# Reshaping a minibinder's interface with MarR

The target was the regulatory protein MarR from Cellulosilyticum.

Target sequence: MAKQVAVDIQEIGPSKFIFAVLHVLANKIQGVADRGPGDISLKQWLLVIMILQFEEEPPTLTQVSEALGSSRQNVKQLALKLLDKGLIKMEKDSNDARILRLRVCPKCYEYFRGKLVYQEHFLELLYKDIPEEEIKVTARCLQRLLENIIKMEELVNGGYEI

Starting binder sequence: SSESLSRVFSRYISSFGSGGPFGRLAVIYLKYKRGEAKSEEEKEEVREEAREILEEFPNPADREEFLELLQ

All structures and outcomes here came from a model's predictions, and none from a laboratory assay.

## Helices 1 and 2 around the target's Ile49

The first trial made p.Tyr12Phe in the binder's helix 1, and it ranked about level with the starting design, which remained the current lead. Tyr12 had rested against the target's Ile49, Met50 and Gln53. Phenylalanine kept the ring without the hydroxyl, but the model could not place the variant reliably, so its contacts were unknown.

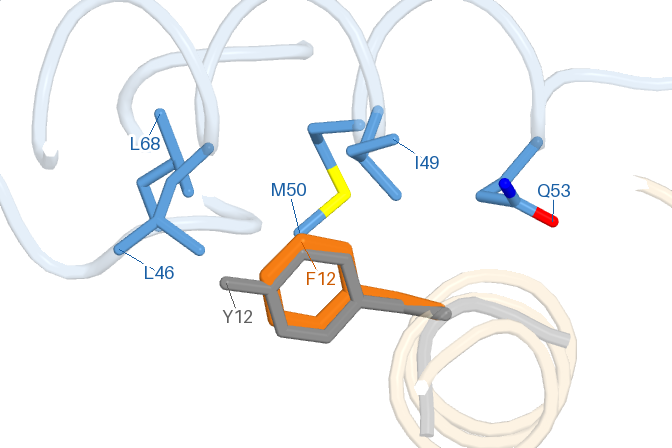
The binder's p.Tyr12Phe, old side chain in gray and new in orange, with target residues including Ile49, Met50 and Gln53 in blue. Dashes in these pictures mark polar contacts in a single prediction; a bond that most other predictions lack is treated as absent in the text.

Pairing p.Leu25Arg in helix 2 with the loop mutation p.Phe57Glu left predicted binding essentially unchanged. Leu25 had only grazed the target's Tyr109, while Phe57 had leaned on its Leu52. The new pose was uncertain, leaving it unclear how charges were tolerated at two hydrophobic positions. Neither mutation was kept.

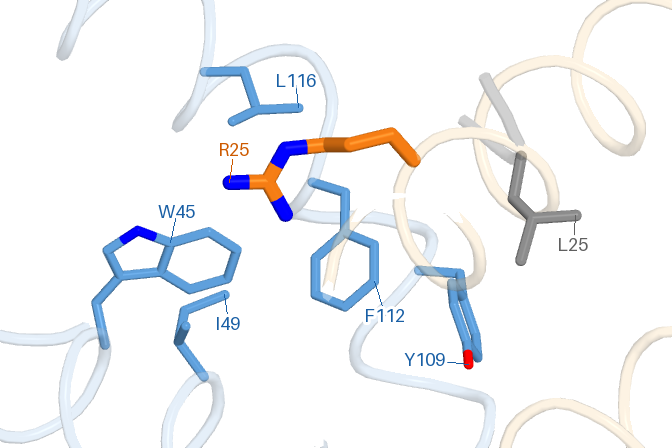
The p.Leu25Arg variant laid onto the earlier pose, near target residues Tyr109, Phe112 and Leu116.

With p.Leu5Tyr and p.Tyr12Arg in helix 1 and p.Lys33Glu in helix 2, the design ranked worse and was dropped. Leu5 had touched the target's Ala67, and Lys33 had just reached its Glu110. Arginine may have suited the hydrophobic surface beside position 12 poorly, or glutamate may have repelled Glu110, but no dependable pose distinguished these explanations.

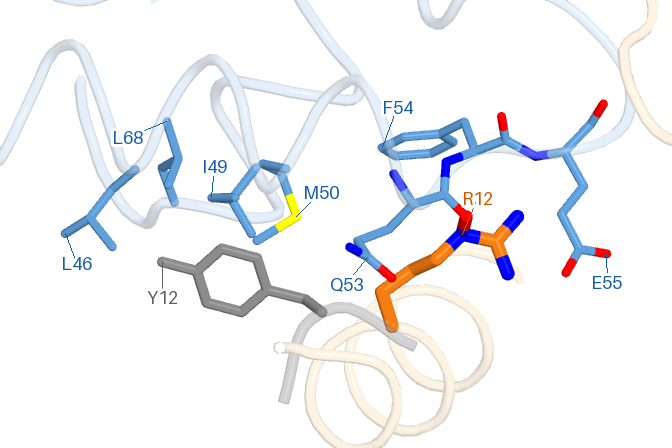
The site of p.Tyr12Arg, with target residues Leu46, Ile49, Met50 and Gln53.

Combining p.Arg11Leu in helix 1 with p.Phe22Tyr in helix 2 was predicted to impair binding, so the current lead stood. Arg11 had formed a salt bridge with the target's Glu55 and a hydrogen bond to its Gln53 backbone, neither possible for a leucine side chain. Phe22 had sat against the target's Ile49, Leu52 and Phe112, where a hydroxyl might lack a partner. Either change could have been costly, and the new arrangement was unresolved.

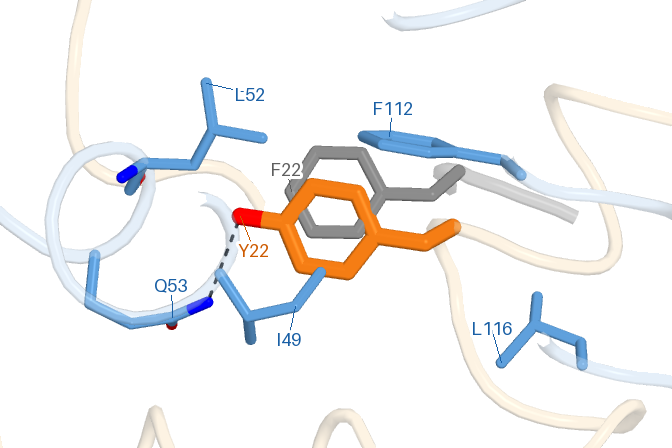
A view of p.Phe22Tyr among target residues Ile49, Leu52 and Phe112.

## The hydrophobic patch and its polar borders

On its own, p.Ala61Glu in helix 4 made no appreciable difference to the ranking and was not retained. Ala61 had lain at the fringe of the target's Arg103. Glutamate could in principle pair with that arginine, but the model offered no trustworthy pose to show such a bridge.

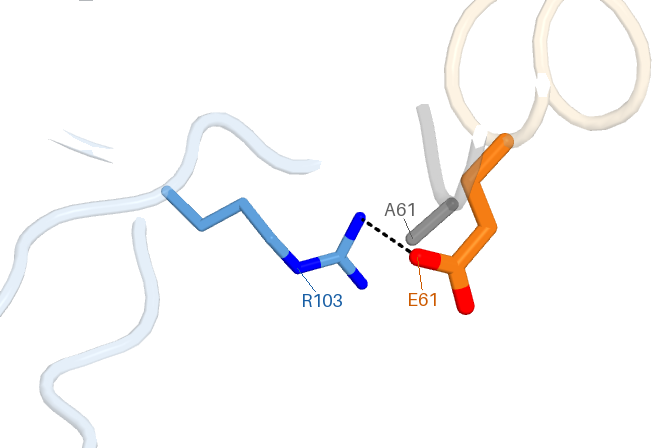
The binder's p.Ala61Glu beside the target's Arg103.

A trial of p.Phe22Ile with the loop mutations p.Phe57Asn and p.Pro58Glu ranked about the same and did not replace the current lead. Ile22 preserved the packing against the target's Ile49, Leu52 and Phe112, suggesting that a nonaromatic hydrophobe could serve there. Asn57 and Glu58 only skimmed the surface that their predecessors had covered. Elsewhere, the binder's Glu3 gained contact with the target's Glu56, while the binder's Glu65 lost its salt bridge to the target's Arg103.

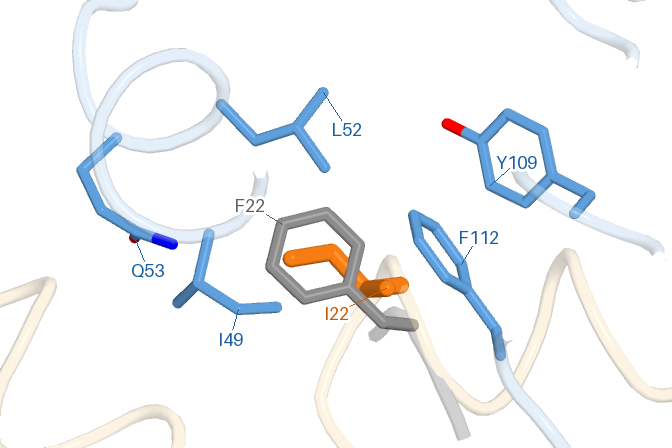
The site of p.Phe22Ile, with target residues Ile49, Leu52, Tyr109 and Phe112.

The design carrying p.Ser15Thr in helix 1 and p.Ser18Arg in the following loop was less likely to bind, by the model, and was set aside. The serines had hydrogen-bonded to the target's Gln53 and Glu120, respectively. Threonine's extra methyl or arginine's long, flexible chain may have fitted poorly, although the variant's placement was too doubtful to tell.

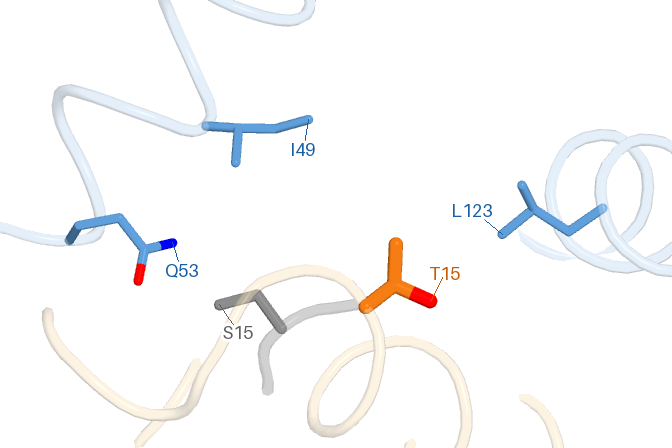
A close-up of p.Ser15Thr with target residues Ile49, Gln53 and Leu123.

Together, p.Leu5Ala, p.Tyr12Phe and the helix 4 mutation p.Asp62Asn had little effect on predicted binding, and the current lead stayed. They shortened the side chain facing the target's Ala67, removed the hydroxyl at position 12, and neutralized an aspartate lying against the target's Leu52. Without a reliable pose, contacts could not explain this tolerance.

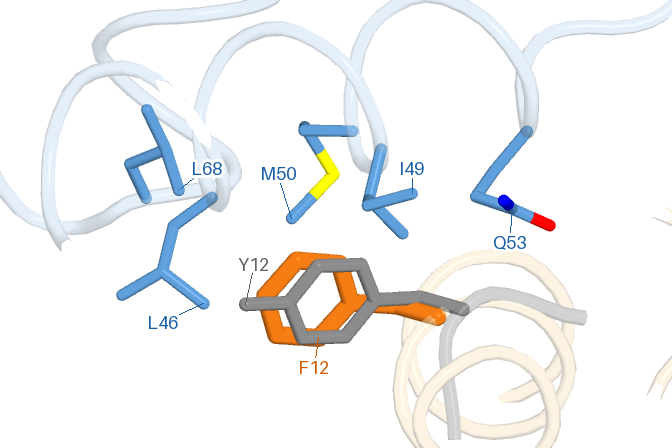
The p.Tyr12Phe site, with target residues Leu46, Ile49, Met50 and Leu68.

## Helices 2 and 4 along the target's Arg103 to Glu110

Introducing p.Tyr29Val in helix 2 left the ranking much as it was. Tyr29 had both touched and hydrogen-bonded to the target's Glu110, whereas the shorter valine made no consistent contact. That hydrogen bond therefore seemed to contribute little. The current lead kept its tyrosine.

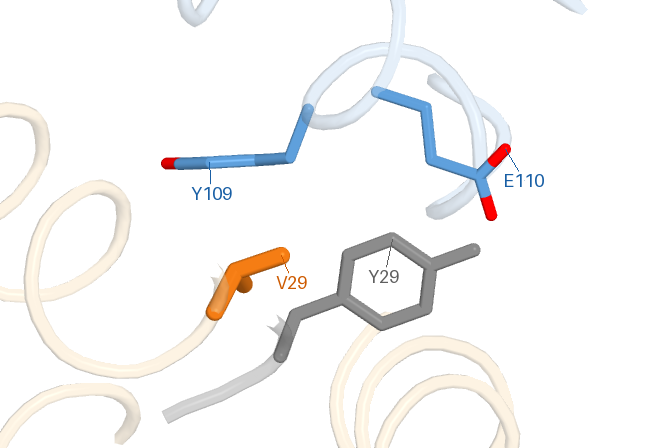
The binder's p.Tyr29Val near target residues Tyr109 and Glu110.

With p.Glu65Asp in helix 4, the design ranked far better and became the current lead. Glu65 had made a salt bridge with the target's Arg103 and rested on its Pro106; Asp65 retained only the bridge. The binder's Arg11 also stopped packing against the target's Glu55. Aspartate, shorter by one methylene, may have held the same charge in place with less flexibility to surrender, but the contacts alone did not explain so large a gain.

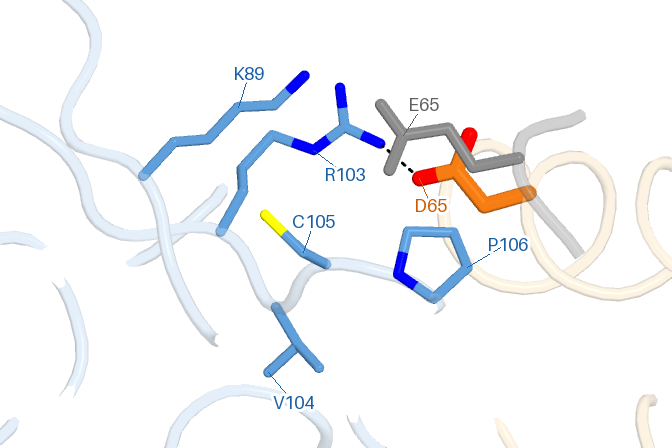
A view of p.Glu65Asp with target residues Arg103, Val104 and Pro106.

Adding p.Lys33Tyr and p.Pro58Ser was predicted to impair binding severely, and both were discarded. In the current lead, Lys33 formed a salt bridge with the target's Glu110, and Pro58 lay against its Gln53, Phe54 and Glu55. Tyrosine removed the positive charge, while serine may have loosened the loop. The model found no convincing pose, and neither mutation could be singled out.

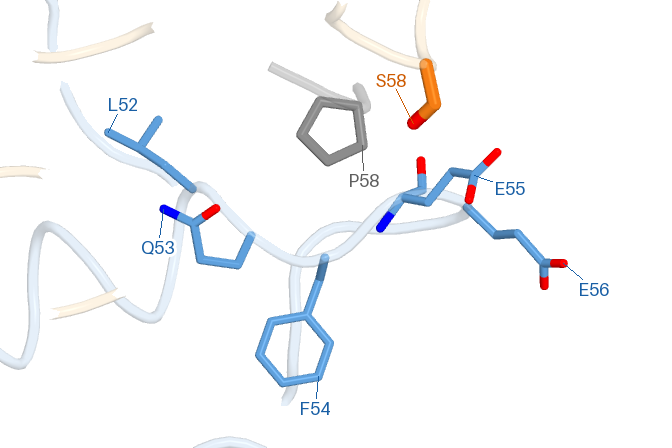
The p.Pro58Ser variant laid onto the earlier pose, beside target residues Gln53, Phe54 and Glu55.

## The binder's amino terminus and central packing residues

Retried in the Asp65 background, p.Tyr12Phe ranked worse and was not adopted from this trial. The ring still met the target's Leu46, Ile49 and Met50, but exchanged Leu68 for Gln53. The binder's Ser15 lost its hydrogen bond to that glutamine, and its Phe22 lost contact with the target's Cys108 and Tyr109. These indirect losses may explain why a formerly neutral mutation now carried a cost.

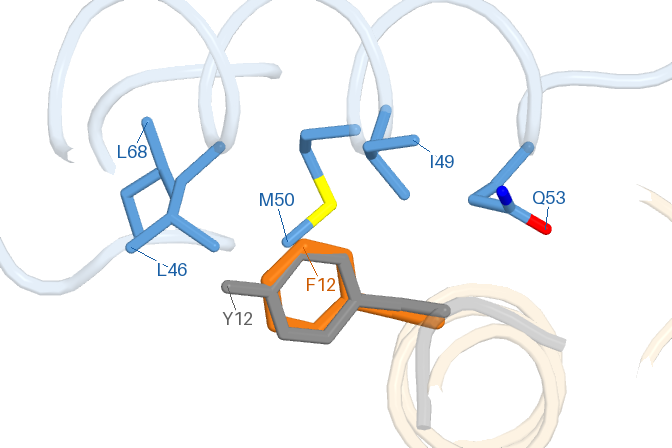
A close-up of p.Tyr12Phe with target residues Ile49, Met50, Gln53 and Leu68.

Near the amino terminus, p.Ser2Ala left the design about as likely to bind, by the model, and was not kept. Neither serine nor alanine engaged the target consistently, so removing the hydroxyl presumably disturbed little.

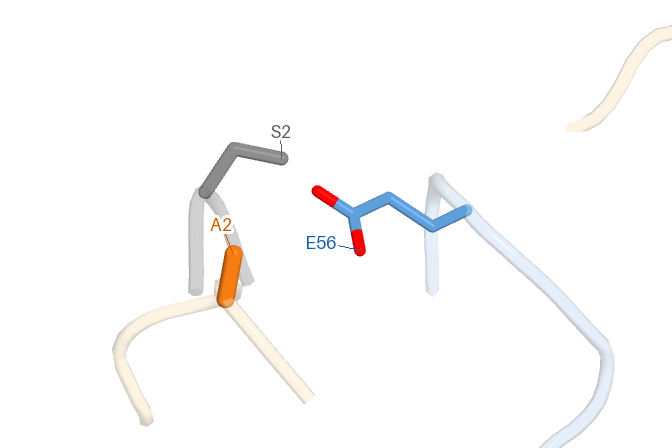
The p.Ser2Ala site near the target's Glu56, with the old binder laid onto the new pose.

The combination of p.Phe22Tyr, p.Lys33Arg and the helix 4 mutation p.Phe66Trp ranked far worse, leaving the current lead in place. Phe22 had been surrounded by target residues including Trp45, Val48, Ile49, Leu52 and Phe112. Lys33 had paired with the target's Glu110, and Phe66 had touched its Tyr109. Each replacement stayed in its chemical family but added bulk, so crowding was plausible, though no firm pose confirmed it.

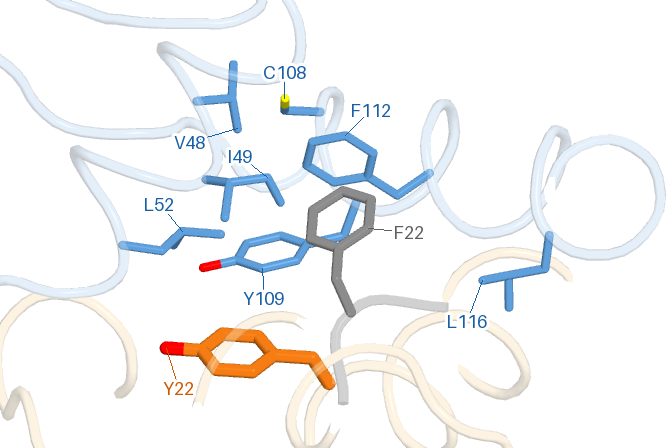
The binder's p.Phe22Tyr amid target residues Val48, Ile49, Leu52, Tyr109 and Phe112.

When p.Tyr12Phe was joined by p.Gly23Ala in helix 2, predicted binding improved, and both entered the current lead. Phe12 kept the tyrosine's packing partners, while Ala23 settled against the target's Leu116, which glycine had scarcely reached. The binder's Asp62 gained a salt bridge to the target's Arg103 and its Ser18 packed against the target's Glu120, although its Arg34 approached the target's like-charged Arg113. Because p.Tyr12Phe alone had ranked worse in the same background, the gain pointed to alanine, whose methyl may have filled a gap and steadied the helix.

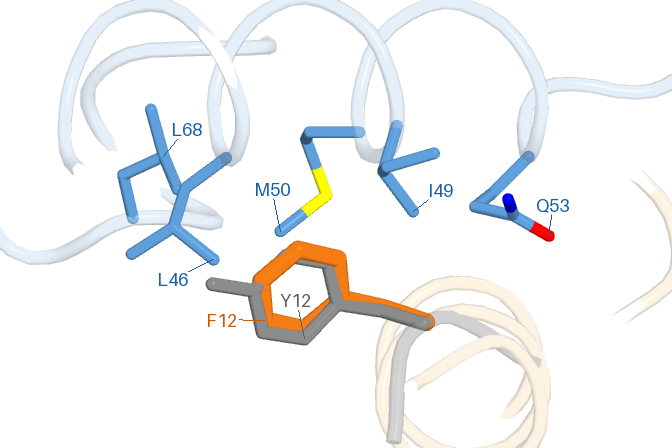
The p.Tyr12Phe site among target residues Leu46, Ile49, Met50 and Leu68.

A variant with p.Phe22Lys and p.Lys33Tyr was far less likely to bind, by the model, and went no further. Lys22 still touched the target's Leu52 and Phe112 but gave up its Trp45, Ile49, Cys108 and Tyr109. Tyr33 offered no lasting contact in place of the salt bridge to the target's Glu110, and the binder's Ser15 and Ser18 lost their hydrogen bonds. Putting a charge in a hydrophobic hollow and removing one from an ion pair could both have contributed.

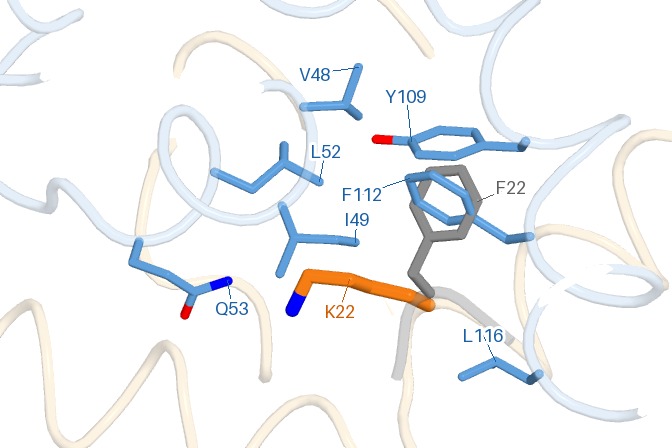
A view of p.Phe22Lys with target residues Ile49, Leu52, Tyr109 and Phe112.

## Helix 1 and the loop into helix 2

Making p.Phe9Gln in helix 1 and p.Phe16Leu in the adjoining loop was predicted to improve binding, and this design became the current lead. Phe9 had touched the target's Leu146; Gln9 instead lay against its Ala67 and hydrogen-bonded to that residue's backbone. Leu16 kept the contact with the target's Leu46 and added Ile49. The amide's polar partner, the leucine's fit, or both may have helped.

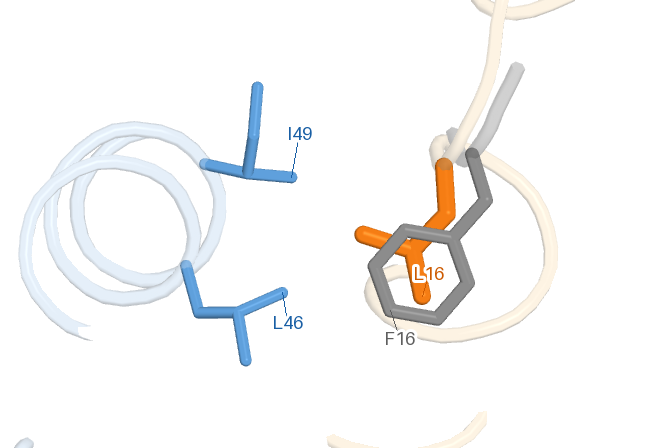
The binder's p.Phe16Leu beside target residues Leu46 and Ile49.

With p.Ser18Pro in the loop, p.Ala23Asn in helix 2 and p.Leu54Ala in helix 3, the design ranked better, and all three were kept. Pro18 touched the target's Glu120, as serine had, and also reached its Leu123, perhaps while stiffening the loop. Asn23 rested on the target's Leu116, which Ala23 had by then only brushed. Binder position 54 had no stable target contact before or after. The binder's Pro58 additionally met the target's Leu52, while its Tyr29 lost the hydrogen bond to the target's Glu110. The gain could not be assigned to any one mutation.

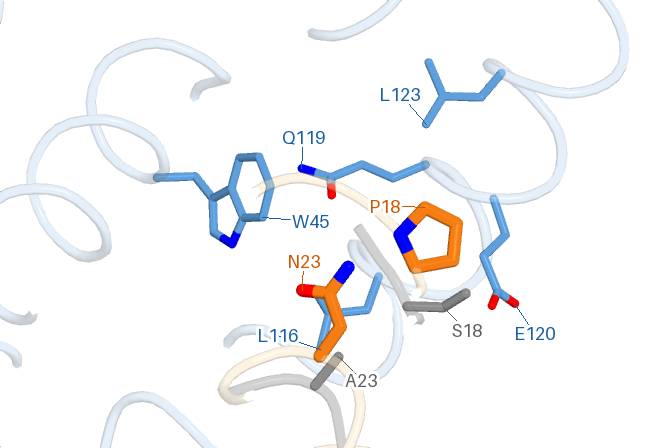
The sites of p.Ser18Pro and p.Ala23Asn, with target residues Leu116, Glu120 and Leu123.

## The interface as a whole

That design was the best overall, ranking far better than the start and having a confidently predicted interface. Relative to the starting binder, it carried p.Phe9Gln, p.Tyr12Phe, p.Phe16Leu, p.Ser18Pro, p.Gly23Asn, p.Leu54Ala and p.Glu65Asp.

Final binder sequence: SSESLSRVQSRFISSLGPGGPFNRLAVIYLKYKRGEAKSEEEKEEVREEAREIAEEFPNPADREDFLELLQ

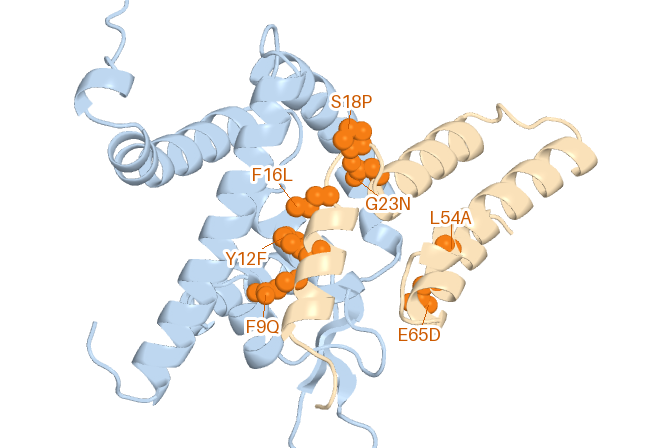
The whole final complex, with the target pale blue, the binder pale orange, and side chains that differ from the start as orange spheres.

The predictions favored a binder with a hydrophobic center: Phe12 and Leu16 over the target's Leu46 and Ile49, and Phe22 against its Ile49, Tyr109 and Phe112. Isoleucine appeared tolerable at binder position 22. Position 23 seemed to benefit from a modest side chain reaching the target's Leu116, and the binder's Gln9 and Pro18 were favored as parts of combinations.

Around that center, the clearest predicted preference was for aspartate over glutamate at binder position 65, facing the target's Arg103 alongside the binder's Asp62. The best design also retained Arg11, Ser15 and Pro58, which supplied a salt bridge, hydrogen bonds and packing along the target's Gln53 to Glu55.

The predictions argued against tyrosine or lysine at binder position 22, arginine at 12 or 18, and replacing Arg11, Ser15 or Lys33, although each warning came only from combined mutations. They also favored judging a mutation in its own background, since p.Tyr12Phe was neutral in one design, unfavorable in another, and part of an improvement when paired with p.Gly23Ala.